# Editing a nanobody against an archaeal DUF4332 protein

The starting design was a 112-residue nanobody directed at a DUF4332 domain-containing protein from Candidatus Bathyarchaeota. Every structure and change in binding was computed, not measured.

Target sequence: MEGIGPAYGSKLRYSGVRIIDDLLRAGSTRRKRRVLANKIDVAPATLLKWVYRADFFRIKGIGTQYSSLLEEAGVNTVADLSRRNAKNLHASLKAINMKKNLVRRIPPYRTIQRWIRSANNLTRIVEY

Starting design: EVQLVESGGGLVQAGGSLRLSCVASGITVSESLMAWYRQPPGNERDWVATIMGSVKYYADSVKGRFTVSRDNAKNTLYLQMNSLEPEDTATYYCWDLLSGIWGQGTLVTVSS

Here is the predicted structure of the unmutated complex.
């Protein structure tokens, strides 16, 4: 996903928000989210959902399919992930995927540990 | 369960028009931030247009010629492309923020 360098900056002229990085910057605080939600005519809750998903994608190895799997387990935000117990989460994801076949292979336990550490160590861009 | 299926690409002469469609299933297009990208042959995927809420954004290179829209009843995202130029030749992809997935792409070739 694009979001770095001067060329990226020029693409922001009319929107103030564009892809993952722009969304995080424009929606980083409650006040910024209120301004943006009004500008684009969406409910603040909808915009917060978008911002949380954009933030979630900052964790290395969490892509499309794994994001959907985590959401099904009730893990919707980076903050929520950071508070999870790795063993319990791994078991939940395994059970959910056995039932719903959302991914070809569930993430290994060590991958989930890494995600939780990453979530705990990420610089907080988004204020809740 | 989420699928995005692009269609409407093809060969068109410069100055012509095409409308691309992206039919979504497993998500609701009106509830997501959606975008069109394109990948010219041998080049990186470039942003084209975004629709979020009531607002639409365009890359400078397509502004005034392309229009993004959606039909909520059909759960479909559109890209209307007018005054096409050879530089618009690319594989066009739709993208959905909530799922983070890409469609398979539809090839647009604009000949002189």
């Amino acid at each position: 996903m694009e979001g770095i360098g001067p060329a990226y900056g020029s693409k922001l002229r009319y929107s103030g928000v564009r892809i993952i990085d722009d969304l995080l910057r424009a929606g980083s605080t409650r006040r910024k989210r209120r301004v943006l939600a009004n500008k684009i005519d969406v409910a603040p809750a909808t915009l917060l959902k978008w911002v949380y998903r954009a933030d979630f994608f900052r964790i290395k190895g969490i892509g499309t399919q794994y994001s959907s799997l985590l959401e099904e387990a009730g893990v919707n935000t980076v903050a929520d992930l950071s508070r999870r117990n790795a063993k319990n989460l791994h078991a939940s994801l395994k059970a959910i995927n056995m039932k719903k076949n959302l991914v070809r292979r569930i993430p290994p336990y060590r991958t989930i540990q890494r995600w939780i550490r990453s979530a705990n160590n990420l610089t907080r861009i988004v204020e809740y | 369960e989420v699928q995005l299926v692009e269609s409407g690409g093809g060969l068109v002469q410069a100055g012509g028009s095409l409308r691309l469609s992206c039919v979504a299933s497993g998500i609701t297009v009106s509830e997501s931030l959606m975008a069109w990208y394109r990948q010219p042959p041998g080049n990186e995927r470039d942003w084209v247009a975004t629709i979020m809420g009531s607002v639409k954004y365009y890359a400078d290179s397509v502004k005034g010629r392309f229009t993004v829209s959606r039909d909520n009843a059909k759960n479909t995202l559109y890209l209307q492309m007018n005054s096409l130029e050879p530089e618009d030749t690319a594989t066009y992809y739709c993208w959905d923020l909530l799922s983070g997935i890409w469609g398979q792409g539809t090839l647009v070739t604009v000949s002189s």

Numbering is sequential along each chain, not by an antibody scheme. All three binding loops (CDRs) reached the target. Binder Leu33, Met52, Leu97 and Leu98 surrounded target Trp50, while CDR2 lay against target Ile40. The CDR3 backbone hydrogen-bonded to target Arg53 and Thr64. All edits were made in the binder.

## 1. Position 57

Tyr57 to Phe altered a CDR2 residue that grazed target Lys39 and Ile40. Should the binder carry this edit, its affinity was predicted to hold steady. The ring met target Ile4, apparently for little gain, and the starting design remained the running best.

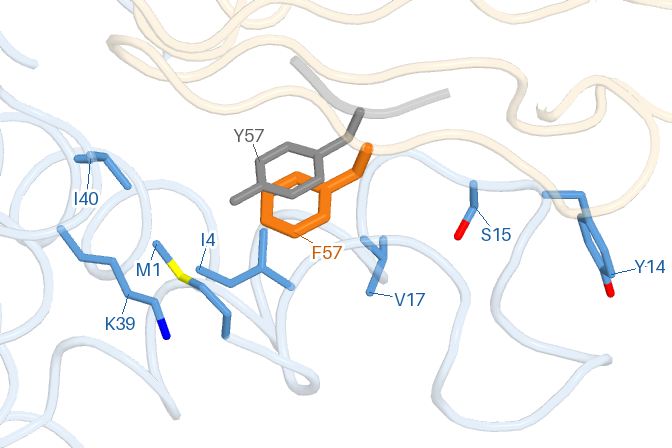
Tyr57 to Phe near target Ile4, Lys39 and Ile40, with the old side chain gray, the new one orange and target residues blue. Each close-up shows one of several predicted models, with close polar atoms joined by dashes; the discussion ignores those that don't recur across predictions.

## 2. Positions 57, 97 and 98

Tyr57 to Phe was joined by Leu97 to Trp and Leu98 to Met. Both CDR3 leucines had rested on target Trp50, and Leu98 also on Lys49. Predicted binding weakened sharply, and the edits were dropped. No reliable pose emerged, so contacts offered no explanation.

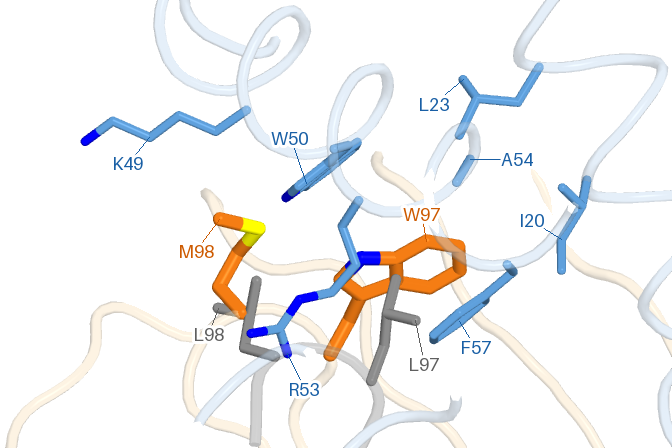
Leu97 to Trp and Leu98 to Met near target Lys49, Trp50 and Arg53.

## 3. Position 98

Leu98 to Asn replaced the side chain lying against target Lys49 and Trp50. Applied to the running best, it disfavored binding in the model and was discarded. Asn98 made backbone hydrogen bonds to target Arg53 and Thr64 but lost the packing, suggesting that this position needed a nonpolar side chain.

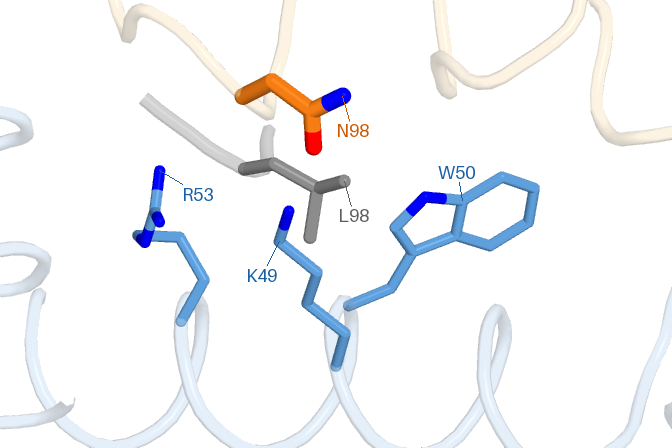
Leu98 to Asn beside target Lys49, Trp50 and Arg53.

## 4. Positions 33, 54 and 97

This trial combined Leu33 to Ile, Ser54 to Thr and Leu97 to Trp. Both leucines had touched target Trp50, and Ser54 had hydrogen-bonded to the backbone of target Ile40. The variant's predicted hold was stronger, and it became the running best.

In a shifted pose, Trp97 contacted target Leu23, Trp50, Arg53, Ala54 and Phe57. Ile33 added target Ile19, and Thr54 packed against Ile40. The large indole plausibly filled a mostly hydrophobic site better, although no edit was isolated and Trp97 had fared poorly with different partners in trial 2.

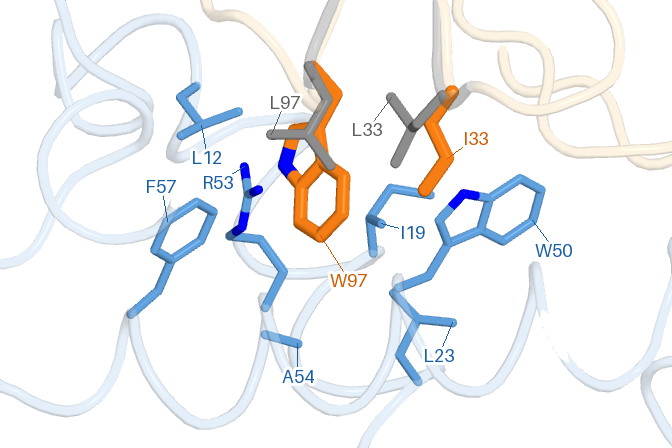
Leu97 to Trp and Leu33 to Ile near target Ile19, Leu23, Trp50 and Phe57, with the old binder superposed on the new pose.

## 5. Positions 50, 97 and 100

The edits were Thr50 to Glu, Trp97 to Val and Gly100 to Asn. Binder Thr50 had brushed target Ser15 and Ile19, Trp97 had filled the site beside target Trp50, and Gly100 had grazed target Thr64. The set was predicted to be strongly affinity-reducing and was rejected. No dependable pose was found, though losing the indole was a plausible contributor.

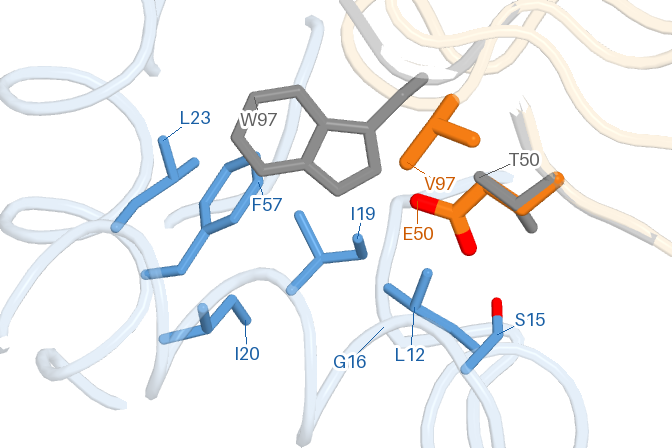
Trp97 to Val and Thr50 to Glu near target Ser15, Ile19 and Leu23, superposed on the earlier pose.

## 6. Positions 55, 57 and 98

Val55 to Ala, Tyr57 to Phe and Leu98 to Met came together. Val55 had touched target Ile40, Tyr57 had contacted target Arg18, Ile19 and Asp22, and Leu98 had lain on target Trp50 and Arg53. With these edits, affinity was expected to rise, and all three were carried forward.

Met98 kept the leucine's contacts, Ala55 largely withdrew, and binder Phe57 moved to target Val17. Thr54 gained a hydrogen bond to the target Ile40 backbone. CDR2 may have seated better, but the contacts singled out no edit.

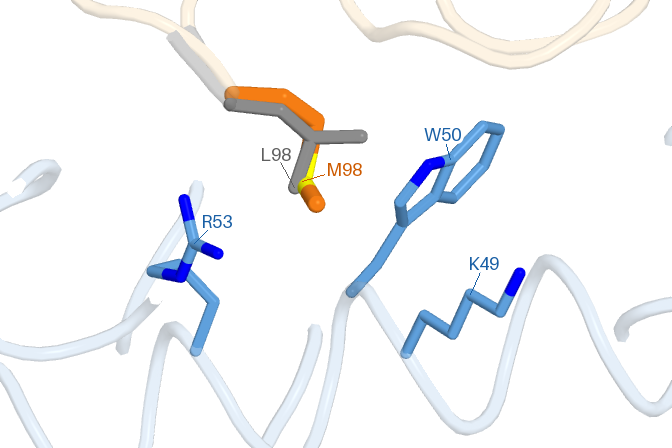
Leu98 to Met beside target Lys49, Trp50 and Arg53.

## 7. Position 56

Lys56 to Thr changed a CDR2 residue without persistent target contact. Computed binding was essentially unchanged, and the edit was not kept. Thr56 also stayed clear of the target, which probably explained the tolerance.

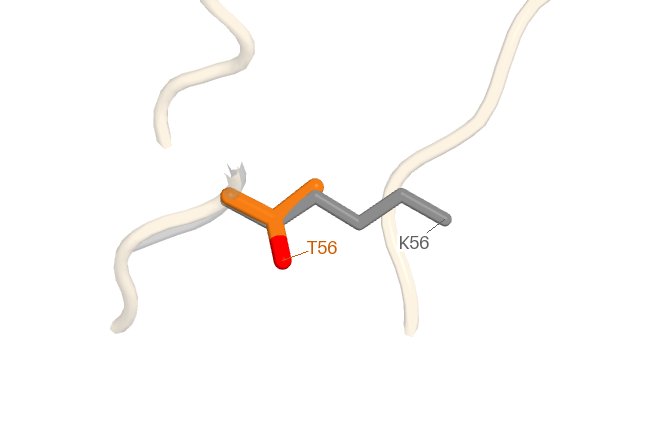
Lys56 to Thr, with no target residue close enough to draw.

## 8. Position 30

Ser30 to Lys altered a CDR1 residue that skimmed target Val42. The edit was binding-neutral in the model, and the running best stood. Lys30 found no stable partner, so its charge likely contributed little.

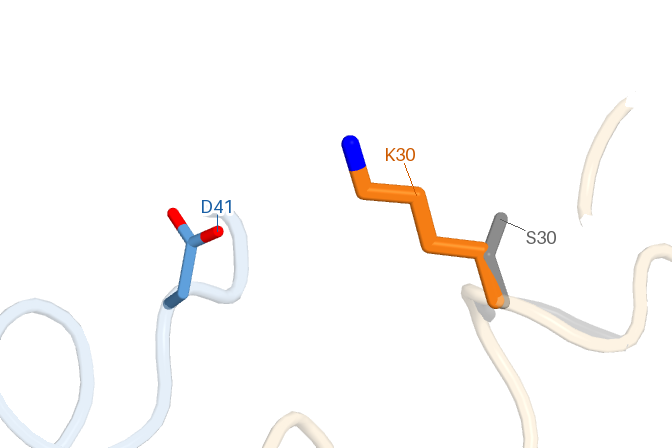
Ser30 to Lys near target Asp41.

## 9. Positions 30, 33 and 99

This trial made Ser30 to Asn, Ile33 to Phe and Ser99 to Asn. Ile33 had packed against target Trp50, while the serines had grazed target Val42 and Thr64, respectively. The modelled hold was much weaker, and the variant was set aside. Both asparagines made only marginal contact. Phe33 still met target Trp50, but Trp97 lost target Leu23, possibly through crowding by the added ring.

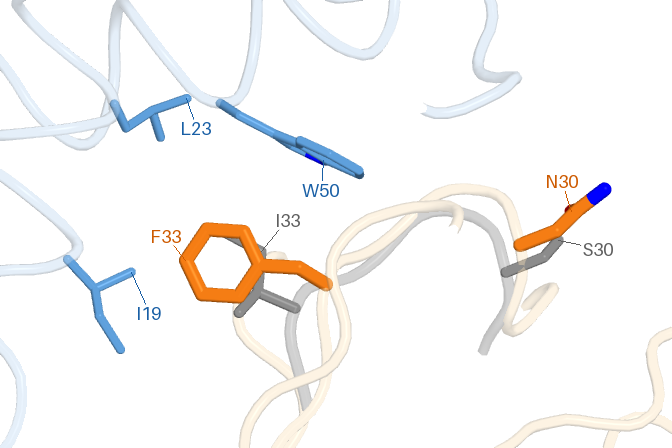
Ile33 to Phe and Ser30 to Asn, with target Ile19, Leu23 and Trp50.

## 10. Positions 32, 55 and 97

The edits were Ser32 to Tyr, Ala55 to Trp and Trp97 to Gln. Ser32 had brushed target Trp50 and Ala55 target Ile40, while Trp97 had spanned the site from target Ile19 to Phe57. The combination was computed to reduce affinity greatly and was dropped.

The pose shifted, and Tyr32 remained marginal. Trp55 reached target Met1, Ile4, Leu36 and Ile40, but Gln97 packed only on Ile20. Bulk added in CDR2 apparently could not replace the CDR3 indole.

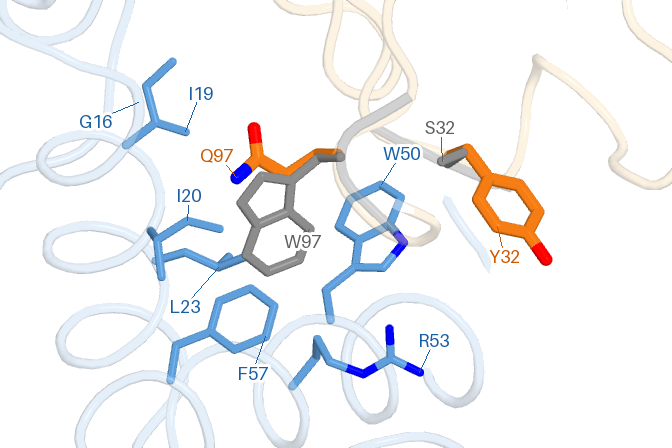
Trp97 to Gln and Ser32 to Tyr near target Ile20, Leu23 and Trp50.

## 11. Positions 54, 97 and 98

Thr54 to Ser, Trp97 to Leu and Met98 to Leu restored starting residues. Thr54 had held target Ile40, and the other two had flanked target Trp50. With these reversions, affinity was predicted to fall, and they were rejected. Ser54 and Leu98 preserved their predecessors' contacts, whereas Leu97 retained only target Phe57, making lost packing there the likeliest cause.

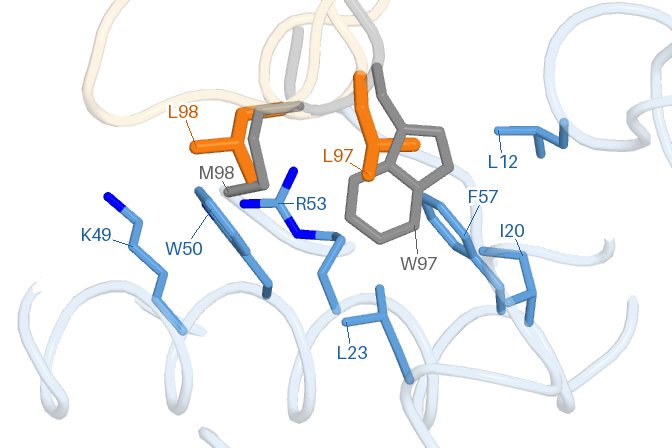
Trp97 to Leu and Met98 to Leu near target Trp50, Arg53 and Phe57.

## 12. Positions 31, 33 and 55

Glu31 to Leu accompanied Ile33 to Val and Ala55 to Val. Glu31 had bonded through its backbone to target Trp50, Ile33 had packed on that ring, and Ala55 had skimmed target Ile40. Predicted binding weakened, leaving the running best in place. The Trp50 contacts survived, Leu31 added target Thr46, and Val55 packed on Ile40, so the contacts did not explain the decline.

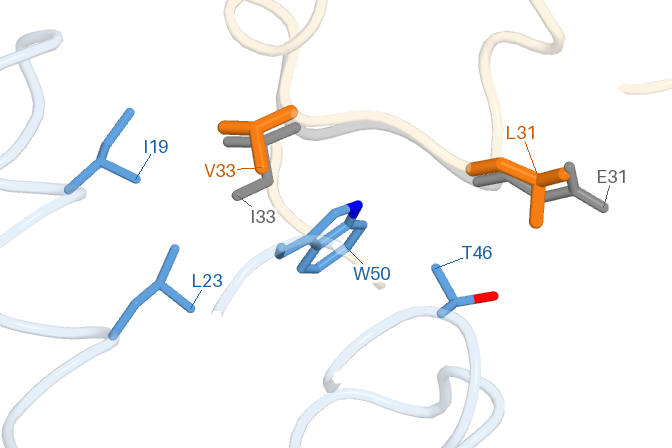
Ile33 to Val and Glu31 to Leu near target Ile19, Thr46 and Trp50.

## 13. Positions 33, 57 and 100

This trial combined Ile33 to Val, Phe57 to Tyr and Gly100 to Val. The old residues had touched target Trp50, Val17 and, lightly, Thr64, respectively. Applied to the running best, the edits disfavored predicted binding and were discarded.

Tyr57 regained target Arg18 and Asp22, and Val100 packed on Thr64, but Trp97 lost target Ala54. Val33, shared with trial 12, still touched target Trp50 but may have fitted less snugly.

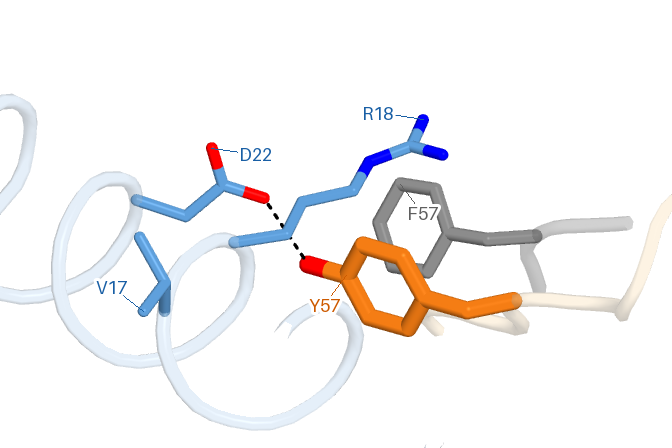
Phe57 to Tyr beside target Val17, Arg18 and Asp22.

## 14. Positions 31, 32 and 100

The edits were Glu31 to Ser, Ser32 to Arg and Gly100 to Pro. Glu31 had made a backbone bond to target Trp50, Ser32 had grazed that residue, and Gly100 had brushed target Thr64. The variant's computed hold was far weaker, and it was abandoned. No credible pose was obtained. Proline might have distorted CDR3, but the cause was unresolved.

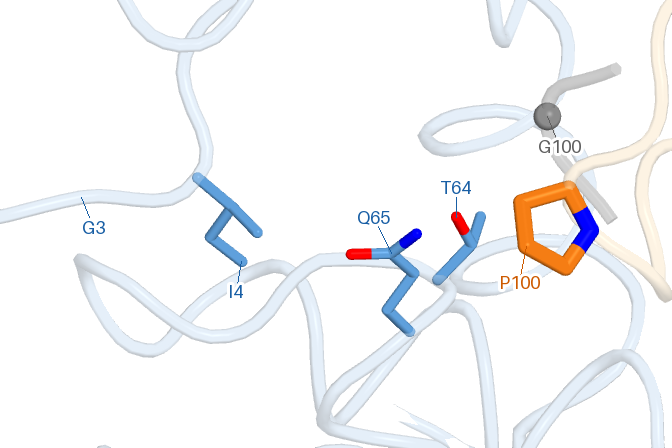
Gly100 to Pro near target Ile4, Thr64 and Gln65.

## 15. Position 32

Ser32 to Arg was tested alone, at the fringe of target Trp50. It was predicted to enhance affinity and gave the new running best. Arg32 itself made only glancing contact, but the pose shifted and binder Met52 and Phe57 both gained target Ile4. The benefit therefore appeared indirect, and the loss in trial 14 probably involved the accompanying edits.

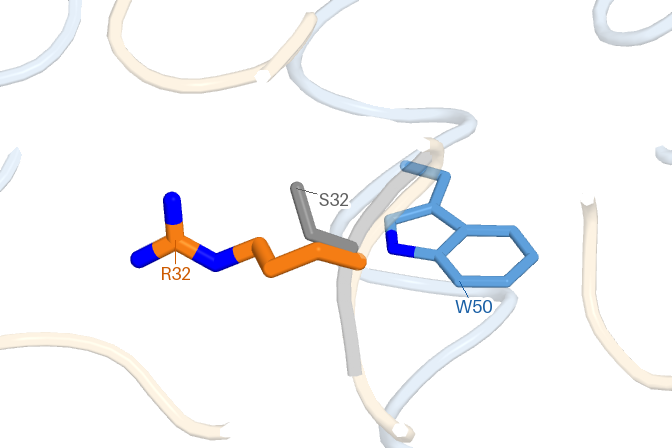
Ser32 to Arg beside target Trp50.

## 16. Positions 28, 34 and 54

Thr28 to Ile and Met34 to Leu changed CDR1 residues without steady contacts, while Thr54 to Ser changed one bonded to target Ile40. With these edits, affinity was expected to stay about level, and none was kept. Despite a pose shift, Ile28 and Leu34 remained uninvolved and Ser54 kept the Ile40 contacts, suggesting that threonine's methyl was dispensable.

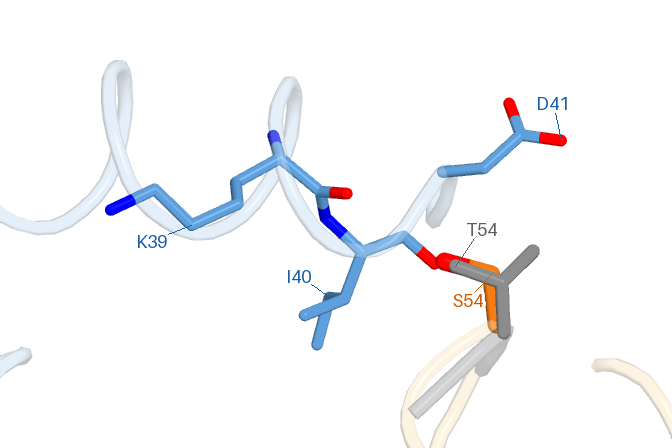
Thr54 to Ser beside target Lys39, Ile40 and Asp41.

## What this target wants

The best design came from trial 15. Its predicted binding was far better than the start's, with moderate confidence in the interface. It carried Arg32, Ile33, Thr54, Ala55, Phe57, Trp97 and Met98.

Final design: EVQLVESGGGLVQAGGSLRLSCVASGITVSERIMAWYRQPPGNERDWVATIMGTAKFYADSVKGRFTVSRDNAKNTLYLQMNSLEPEDTATYYCWDWMSGIWGQGTLVTVSS

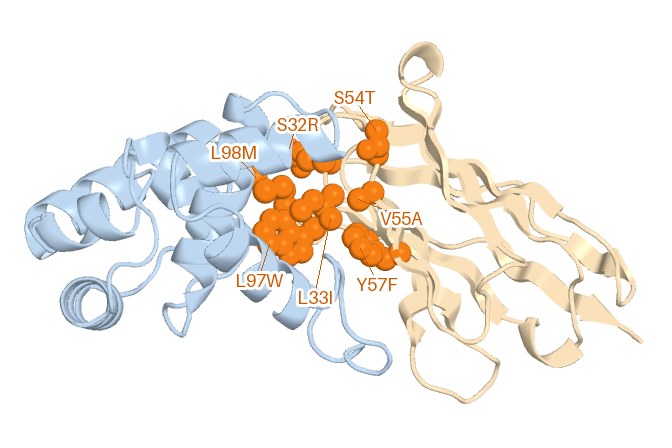
The final complex, with the target pale blue, the binder pale orange and side chains differing from the start as orange spheres.

The predictions favored hydrophobic packing around target Trp50: tryptophan at binder position 97, reaching the helical site lined by target Ile19, Leu23, Ala54 and Phe57, supported by Ile33, Met52 and a nonpolar residue at 98. They also favored serine or threonine at 54, bonded to the target Ile40 backbone, and arginine at 32, apparently for its effect on the pose. In the final model, binder Phe57 lay on target Ile4 and Gly5, framework Trp47 met target Pro6, and framework Glu44 and Asp46 formed salt bridges with target Lys11, although these framework residues were never varied.

The predictions disfavored asparagine at 98. They also disfavored every variant that replaced Trp97, Ile33 or Gly100, although those edits always came with others. The peripheral edits tested alone at 30 and 56 offered no predicted gain.